# Reading a Predicted Interface: A Minibinder on an Aha1-like Domain

The target is an Activator of Hsp90 ATPase homologue 1/2-like C-terminal domain-containing protein from Bacteroidota. The binder is a minibinder of 76 residues.

Target sequence: MSSEIYVEAQMLIRASIEDVFEAFINPDLTVNFWFTKSTGRLEEGETITWEWEMYDARSEVKVLQIVPNSLIKTEWGDPSSRVDYEFKKMKEGTLVIIKSYGFSQTGEDLLKIINDNTGGFTTVLDGCKAYLEHGINLNLIKDKFPKK

Starting binder sequence: MSIREELEEIEKNPGSDNLFKLQRLAEKLKKKGKVDEELLEKVEWMVKVASNSFNAKNFIKKFGKEVVRELLKALE

Predicted starting complex, target first:
């Protein structure tokens, strides 16, 4: 139906495309900058559960397509929406582009979800960059929404 | 549809597409003096967490039901 509006976030990460791609596939790496638990690696055709323990939050993620070192297509949420990850080799590292679309919201609510998700995915990419380039876990996800 | 009826509908179907509607209902109740700042802040926190890239089904369902029940109680 309406997939013409999307969220886009991108970041150059100064690491090989193989290392950057693995960071998003292999939860042993991803837990250092995003979710805190996973039921397994991302594999095409599988459904994985991710947990953000600091929020007592879980989501099922359907892995729709994987092209090694190039593309990950997923679907998750309630109602579900798409999240695609593109990886492009650059002279200085890897450009990661995260695109999200297929939102059920309309009007003002769609603008809010686009704004919020753009910020959220940018936070993930910043965390990934810190981790892969400097070996640092900045706790960005935990610190993003502290309870008052 | 009344605020009560809208809240009851959200309780039946707590999903991400009702997040901002729930926040707007809480804001309306705050303006009417039915909801204090603490409850409004709880709603705002829940909506922020849920709407940012986590896509966490159980979070929306769990906290949506809790928040809706607190808002309904404020209408009694």

The structures here are computer models, and the binding outcomes are likewise estimates drawn from scores of those predicted interfaces; nothing has been measured.

## The site and the starting contacts

The binder meets three neighbouring parts of the target. One is a helix carrying Asp109, Lys112, Ile113, Asp116, Asn117 and Gly120. The second is a stretch running from Tyr55 to Ser59, with Trp52 and Trp76 nearby. The third is made of loops: Gly77 to Pro79 on one side and the chain end from Phe145 to Lys148 on the other. The site is mixed in character, with greasy and aromatic patches set among acidic residues (Asp56, Asp78, Asp109, Asp116) and several lysines.

In the starting model, binder helix 2 brings Phe20 and Arg24 to the target's helix. Helix 3 supplies Trp45, Lys48, Val49, Ser51, Asn52 and Ser53. A short loop, Phe54 to Ala56, crosses to the strands, and helix 4 follows with Lys57, Asn58, Phe59 and Lys62. Each mutation below is made on the working design, meaning the best one so far.

## Helices 2 and 3 against the target's helix

The first design carries Ser53Ala, near the end of binder helix 3. Ser53 hydrogen-bonds to target Asn117 twice over, once through its own backbone and once from its side chain to the Asn117 backbone. It also rests against Gly120 and Phe121.

Computed binding goes down, and the working design stays as it is. Ala53 still touches Gly120 and Phe121, but both bonds to Asn117 are gone. Losing that polar contact with nothing in its place probably accounts for the drop.

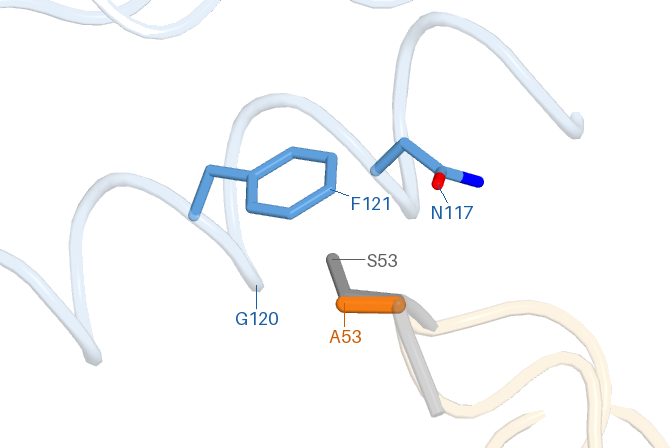
Close-up of Ser53Ala, old side chain gray and new one orange, with target residues Asn117, Gly120 and Phe121 in blue. Only one of the repeated predictions is pictured each time, with dashes for its possible hydrogen bonds; the text counts only contacts that most of the models share.

The next design tests Arg24Leu on binder helix 2. Arg24 forms a salt bridge with target Asp109, though it also sits close to Lys112, which has the same positive charge.

Predicted affinity is much lower, and the mutation is dropped. The model no longer places the binder reliably, so the contacts of Leu24 can't be read. A likely reason is that leucine, having no charge, cannot pair with Asp109.

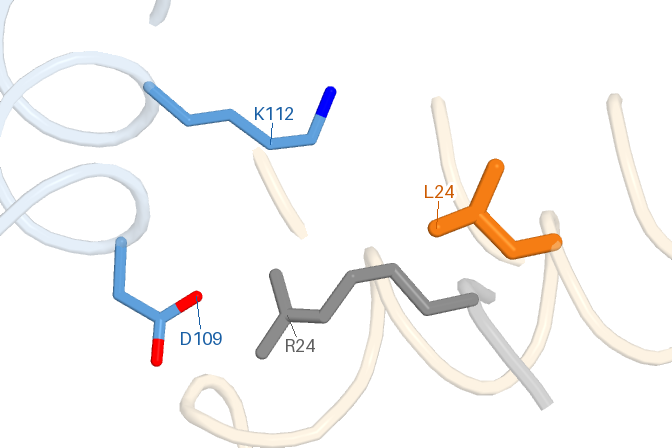
Close-up of Arg24Leu with target residues Asp109 and Lys112.

Now two mutations arrive together on helix 3: Ser51Ile and Ser53Thr. Ser51 hydrogen-bonds to target Asp116 and lies against it, while Ser53 has the Asn117, Gly120 and Phe121 contacts described above.

Computed binding goes up by a large margin, and this pair becomes the working design. Ile51 still lies against Asp116, without the hydrogen bond. Thr53 turns to new partners, touching Trp52 and Ala57, while its backbone bonds to Ser59. Phe54 gains contact with Val83, whereas Asp17 loses Pro79 and Asn52 loses Asp116. The added greasy surface may help, but the two mutations were not separated, so neither can claim the gain.

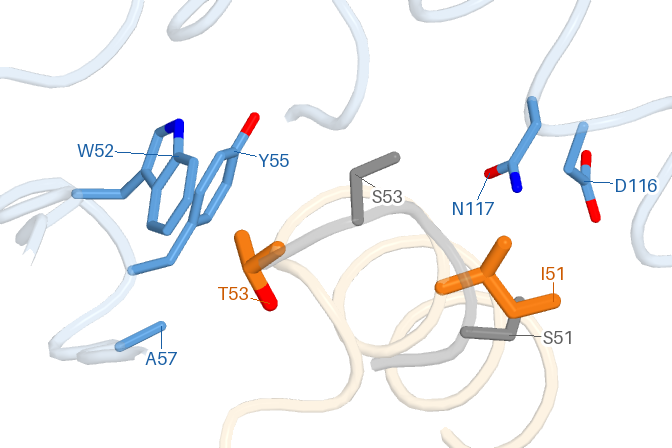
Close-up of Ser51Ile and Ser53Thr, the old binder laid onto the new pose, with target residues Trp52, Tyr55, Ala57, Asp116 and Asn117.

Back on helix 2, the next design makes Phe20Trp. Phe20 nestles against Asp109, Lys112 and Ile113 of the target's helix.

Predicted affinity is lower, so Phe20 stays. Trp20 touches the same three residues, and the contacts alone do not explain the loss. Tryptophan's greater bulk may simply fit less well here.

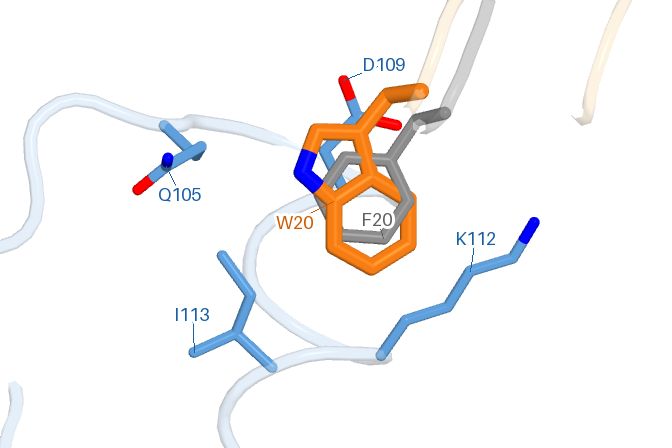
Close-up of Phe20Trp with target residues Gln105, Asp109, Lys112 and Ile113.

Another pair follows: Ser16Asn in the loop before helix 2, and Trp45His on helix 3. In the working design Ser16 makes only slight contact with target Asp78. Trp45 covers Tyr55, Phe145 and Lys147, and its side chain bonds to the Phe145 backbone.

This pair scores worse in the computed ranking and is not kept. Asn16 gains a side-chain bond to the Asp78 backbone. His45 keeps its bond and contact at Phe145 but loses Tyr55 and Lys147. The smaller ring's reduced coverage may outweigh the new bond, although the pair leaves each mutation's share unknown.

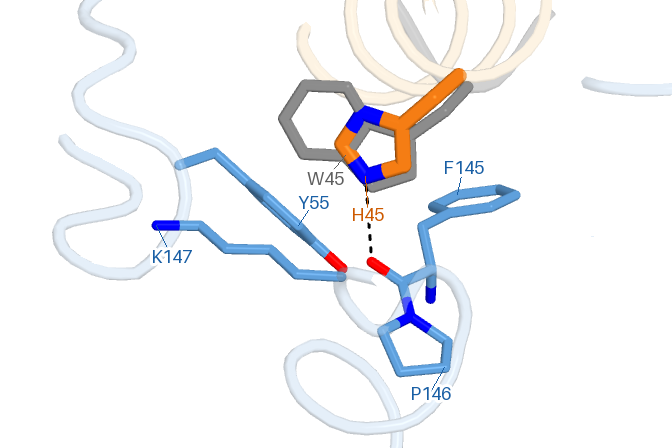
Close-up of Trp45His with target residues Tyr55, Phe145, Pro146 and Lys147.

## From Phe20 across to helix 4

The next design combines Phe20Leu with Ala56Val. Phe20 has its usual three neighbours, Asp109, Lys112 and Ile113. Ala56, in the loop between helices 3 and 4, touches Ala57 and Arg58 of the target.

Computed binding falls steeply, and the working design is unchanged. Leu20 loses Ile113, though Ile51 now reaches it while giving up Asp116. Val56 has no lasting contact with the target. Asn55 picks up Arg58 as Asn58 loses its bond there. Lost surface at both positions is a plausible cause, but the blame cannot be divided between them.

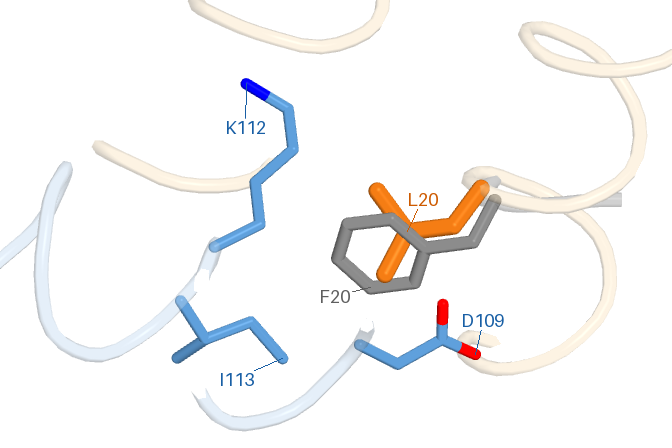
Close-up of Phe20Leu with target residues Asp109, Lys112 and Ile113.

At the start of helix 4, the next mutation is Asn58Tyr. The Asn58 side chain bonds to the backbones of target Asp56 and Arg58, and it also lies against Arg58.

The prediction is for weaker binding, and Asn58 is retained. Tyr58 keeps the bond to Asp56 and adds contact with Ala57, but the bond to the Arg58 backbone disappears. Nearby, Ala56 loses both Ala57 and Arg58. Elsewhere, Gln23 bonds to Lys112, Phe54 meets Asn117, and Ile51 trades Asp116 for Ile113. The larger tyrosine probably disturbs a snug polar spot.

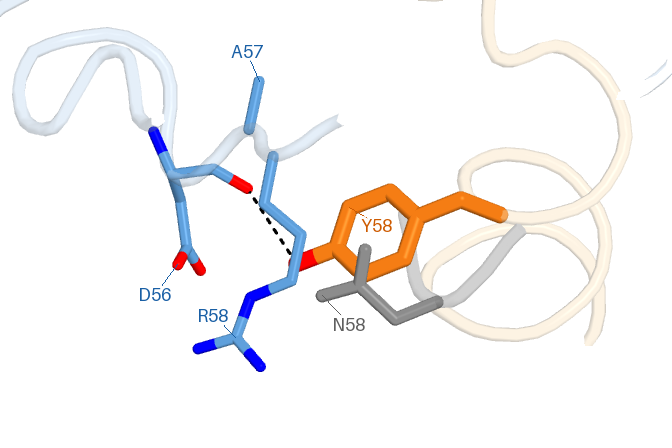
Close-up of Asn58Tyr, the old binder laid onto the new pose, with target residues Asp56, Ala57 and Arg58.

## The loop between helices 3 and 4

The next design makes a drastic cut in side-chain size: Phe54Gly. Phe54 touches a broad, greasy set of target residues, Trp34, Trp50, Val61, Trp76, Val83 and Phe121, while its backbone bonds to Ser59.

Computed binding goes up, and Gly54 joins the working design. The backbone bond to Ser59 remains, but the whole set of aromatic contacts is gone. Counting contacts would suggest the opposite result, so they do not explain it; perhaps the large ring was a poor fit.

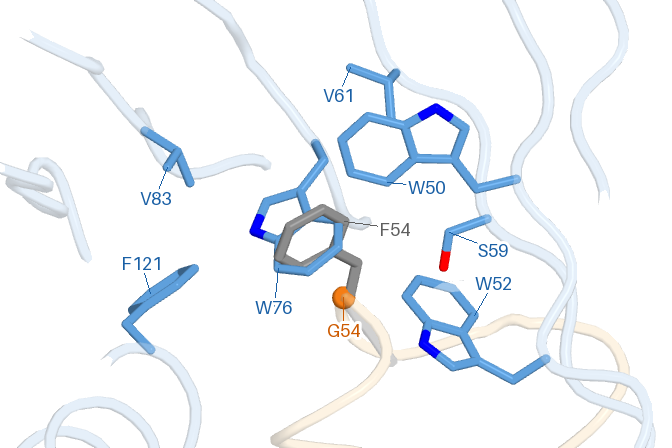
Close-up of Phe54Gly with target residues Trp50, Trp52, Ser59, Val61, Trp76, Val83 and Phe121.

One residue along, the next design has Asn55Gln. Asn55 here makes only light contact with target Ser59, Asp78 and Pro79.

Predicted affinity is essentially unchanged, and Asn55 stays. Gln55 has the same light contacts plus a slight one with Gln105. Ile51 gains Ile113, while Gly54 loses its bond to Ser59. Two similar polar side chains with such loose contacts would be expected to score alike.

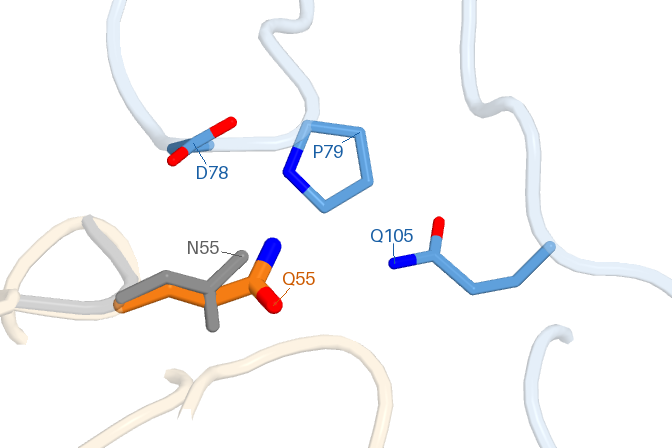
Close-up of Asn55Gln with target residues Asp78, Pro79 and Gln105.

## Helix 4 at Tyr55 and Ala57

The next design pairs Phe59Leu with Leu75Ile, both on helix 4. Phe59 lies against target Tyr55 and Ala57, while Leu75 has no steady contact with the target.

Predicted affinity is far lower, and neither mutation is carried forward. Leu59 keeps only a faint touch on Tyr55. Ile75 remains away from the target, and Ile51 gains Ile113. Losing the aromatic ring's contacts is the likelier cause, though an effect of Leu75Ile within the binder cannot be excluded.

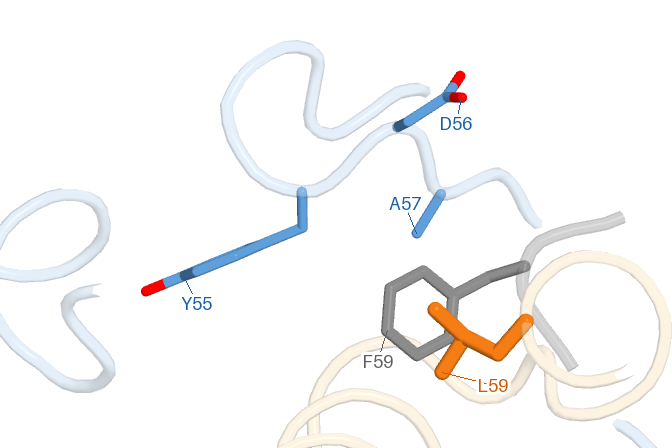
Close-up of Phe59Leu with target residues Tyr55, Asp56 and Ala57.

Position 59 changes again in the next design, this time as Phe59Ile alongside Lys48Arg on helix 3. Phe59 has the same two neighbours, and Lys48 lies against target Phe145.

Computed binding goes down, and the working design holds. Arg48 keeps Phe145 and adds a salt bridge with Asp116, and Asn52 also bonds to Asp116. Ile59 keeps Ala57 but loses Tyr55, while Ala56 loses Ala57 and Arg58. The missing ring at position 59 may cost more than the new charge pair returns, but the mutations were made together.

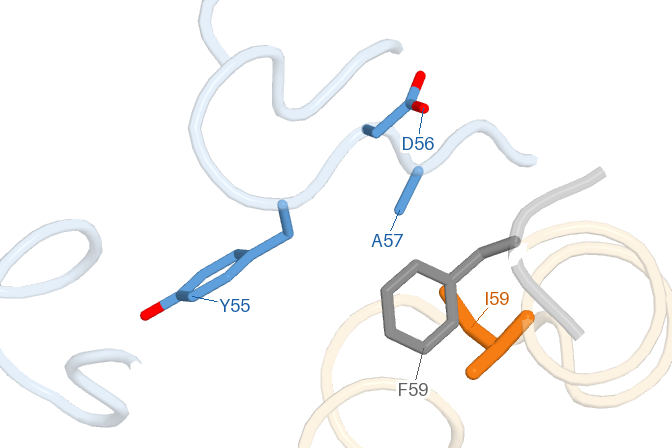
Close-up of Phe59Ile with target residues Tyr55, Asp56 and Ala57.

## The loop and its flanks

The next design returns to the loop with Ala56Ser. Ala56 touches target Ala57 and Arg58.

Computed binding goes up, and Ser56 enters the working design. Ser56 still touches Ala57, and its side chain now bonds to the Arg58 backbone. Gly54 loses its backbone bond to Ser59 in this model. The gain probably reflects a small side chain adding a polar contact with little extra bulk.

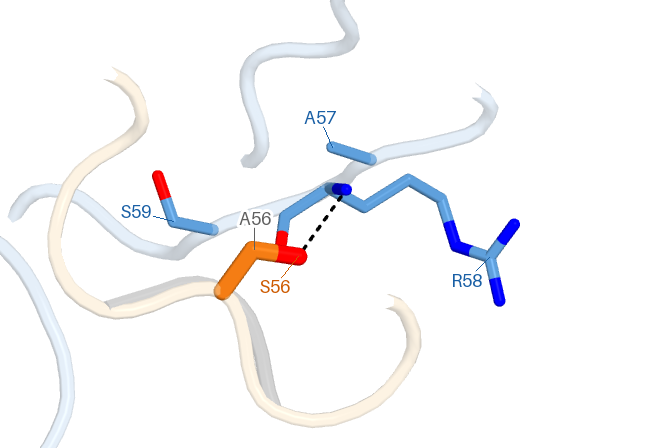
Close-up of Ala56Ser with target residues Ala57, Arg58 and Ser59.

Two greasy replacements come next on helix 3: Asn52Phe and Thr53Ile. Asn52 touches target Phe145. Thr53 touches Trp52 and Ala57, with its backbone bonded to Ser59.

Predicted affinity is lower, and both mutations are set aside. Phe52 reaches Gly120, Ile141, Lys144 and Phe145, and Ile53 repeats every contact of Thr53. Only Ser56 loses something, its touch on Ala57. The contacts give no clear reason for the decline, and the two mutations cannot be told apart.

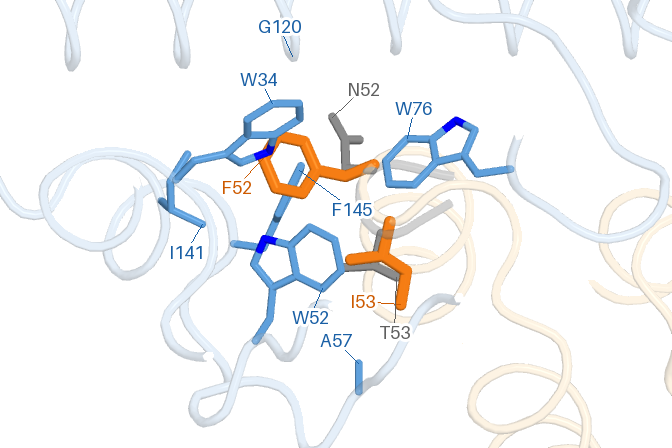
Close-up of Asn52Phe and Thr53Ile with target residues Trp34, Trp52, Ala57, Trp76, Gly120, Ile141 and Phe145.

At the start of helix 4, the next design reverses a charge with Lys57Glu. Lys57 forms a salt bridge with target Asp78 and lies against it.

The computed ranking is worse, and Lys57 stays. Glu57 sits near Asp78 with the same negative charge, so repulsion probably replaces attraction.

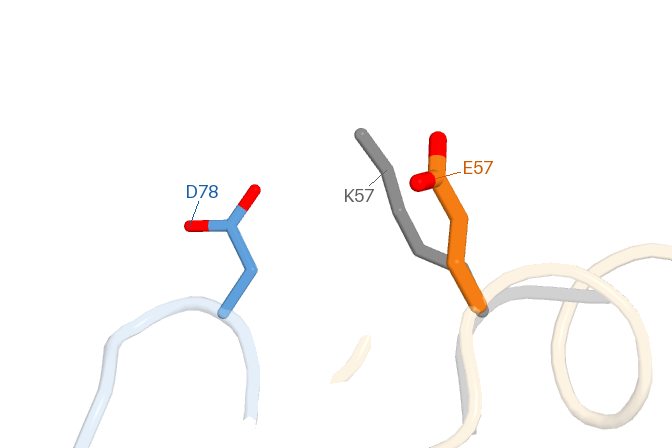
Close-up of Lys57Glu with target residue Asp78.

Asn55 is tested again, now as Asn55Val. In the current working design its side chain bonds to the backbone of target Pro79.

Predicted affinity drops, and Asn55 remains. Val55 makes only light contact with Gly77 and Asp78. Valine's side chain cannot hydrogen-bond, which likely explains the loss.

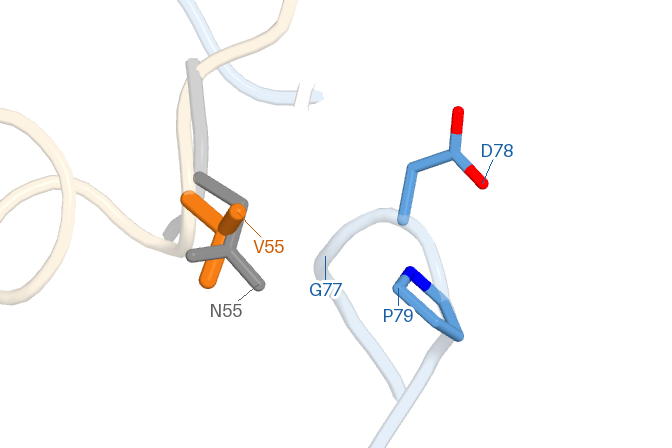
Close-up of Asn55Val with target residues Gly77, Asp78 and Pro79.

The next design is Gly54Asp. Gly54 lies lightly near target Ser59, Trp76, Gly77 and Asp78.

Computed binding goes down sharply, so Gly54 is kept. Asp54 in fact gains contacts, touching Trp76 and Gly77 and bonding through its side chain to the Gly77 backbone. Those gains do not explain the fall; a negative charge brought near Asp78 may contribute.

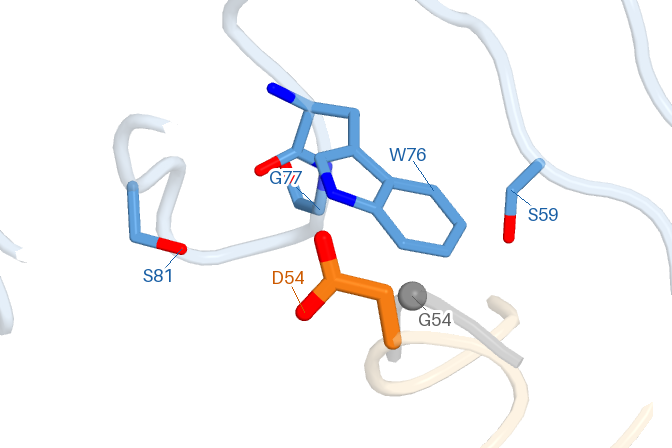
Close-up of Gly54Asp with target residues Ser59, Trp76, Gly77 and Ser81.

## The complete interface

The best design overall is the one carrying Ser51Ile, Ser53Thr, Phe54Gly and Ala56Ser. Its predicted affinity is far higher than that of the starting binder.

Final binder sequence: MSIREELEEIEKNPGSDNLFKLQRLAEKLKKKGKVDEELLEKVEWMVKVAINTGNSKNFIKKFGKEVVRELLKALE

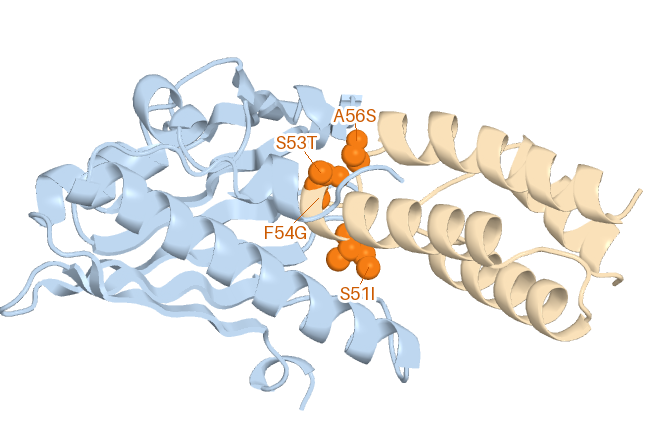
The whole final complex, target pale blue and binder pale orange, with the side chains that differ from the start shown as orange spheres.

## What this target wants from a binder

The predictions favor a binder that matches the target's charges and keeps its aromatic residues where they fit. Facing the target's helix, position 24 wants a positive charge for Asp109, and position 20 favors phenylalanine over tryptophan; leucine there was tried only with another mutation. Position 57 wants a positive charge for Asp78, and a negative one is best avoided.

Position 59 appears to want an aromatic ring against Tyr55 and Ala57, since both smaller greasy replacements scored worse, though each had a companion mutation. Trp45 looks valuable for similar reasons, with the same caution.

On helix 3, isoleucine at 51 and threonine at 53 work well as a pair. Alanine at 53 was worse than serine in the starting design, and more grease at 52 and 53 together did not help.

In the loop, position 54 favors glycine over both phenylalanine and aspartate. Position 55 tolerates either asparagine or glutamine but not valine, and position 56 favors a small polar serine. Next door, Asn58 is best left to its polar contacts with the strand backbone. The broader lesson is that more contacts do not guarantee a better prediction: a side chain must also suit its spot in charge, size and polarity.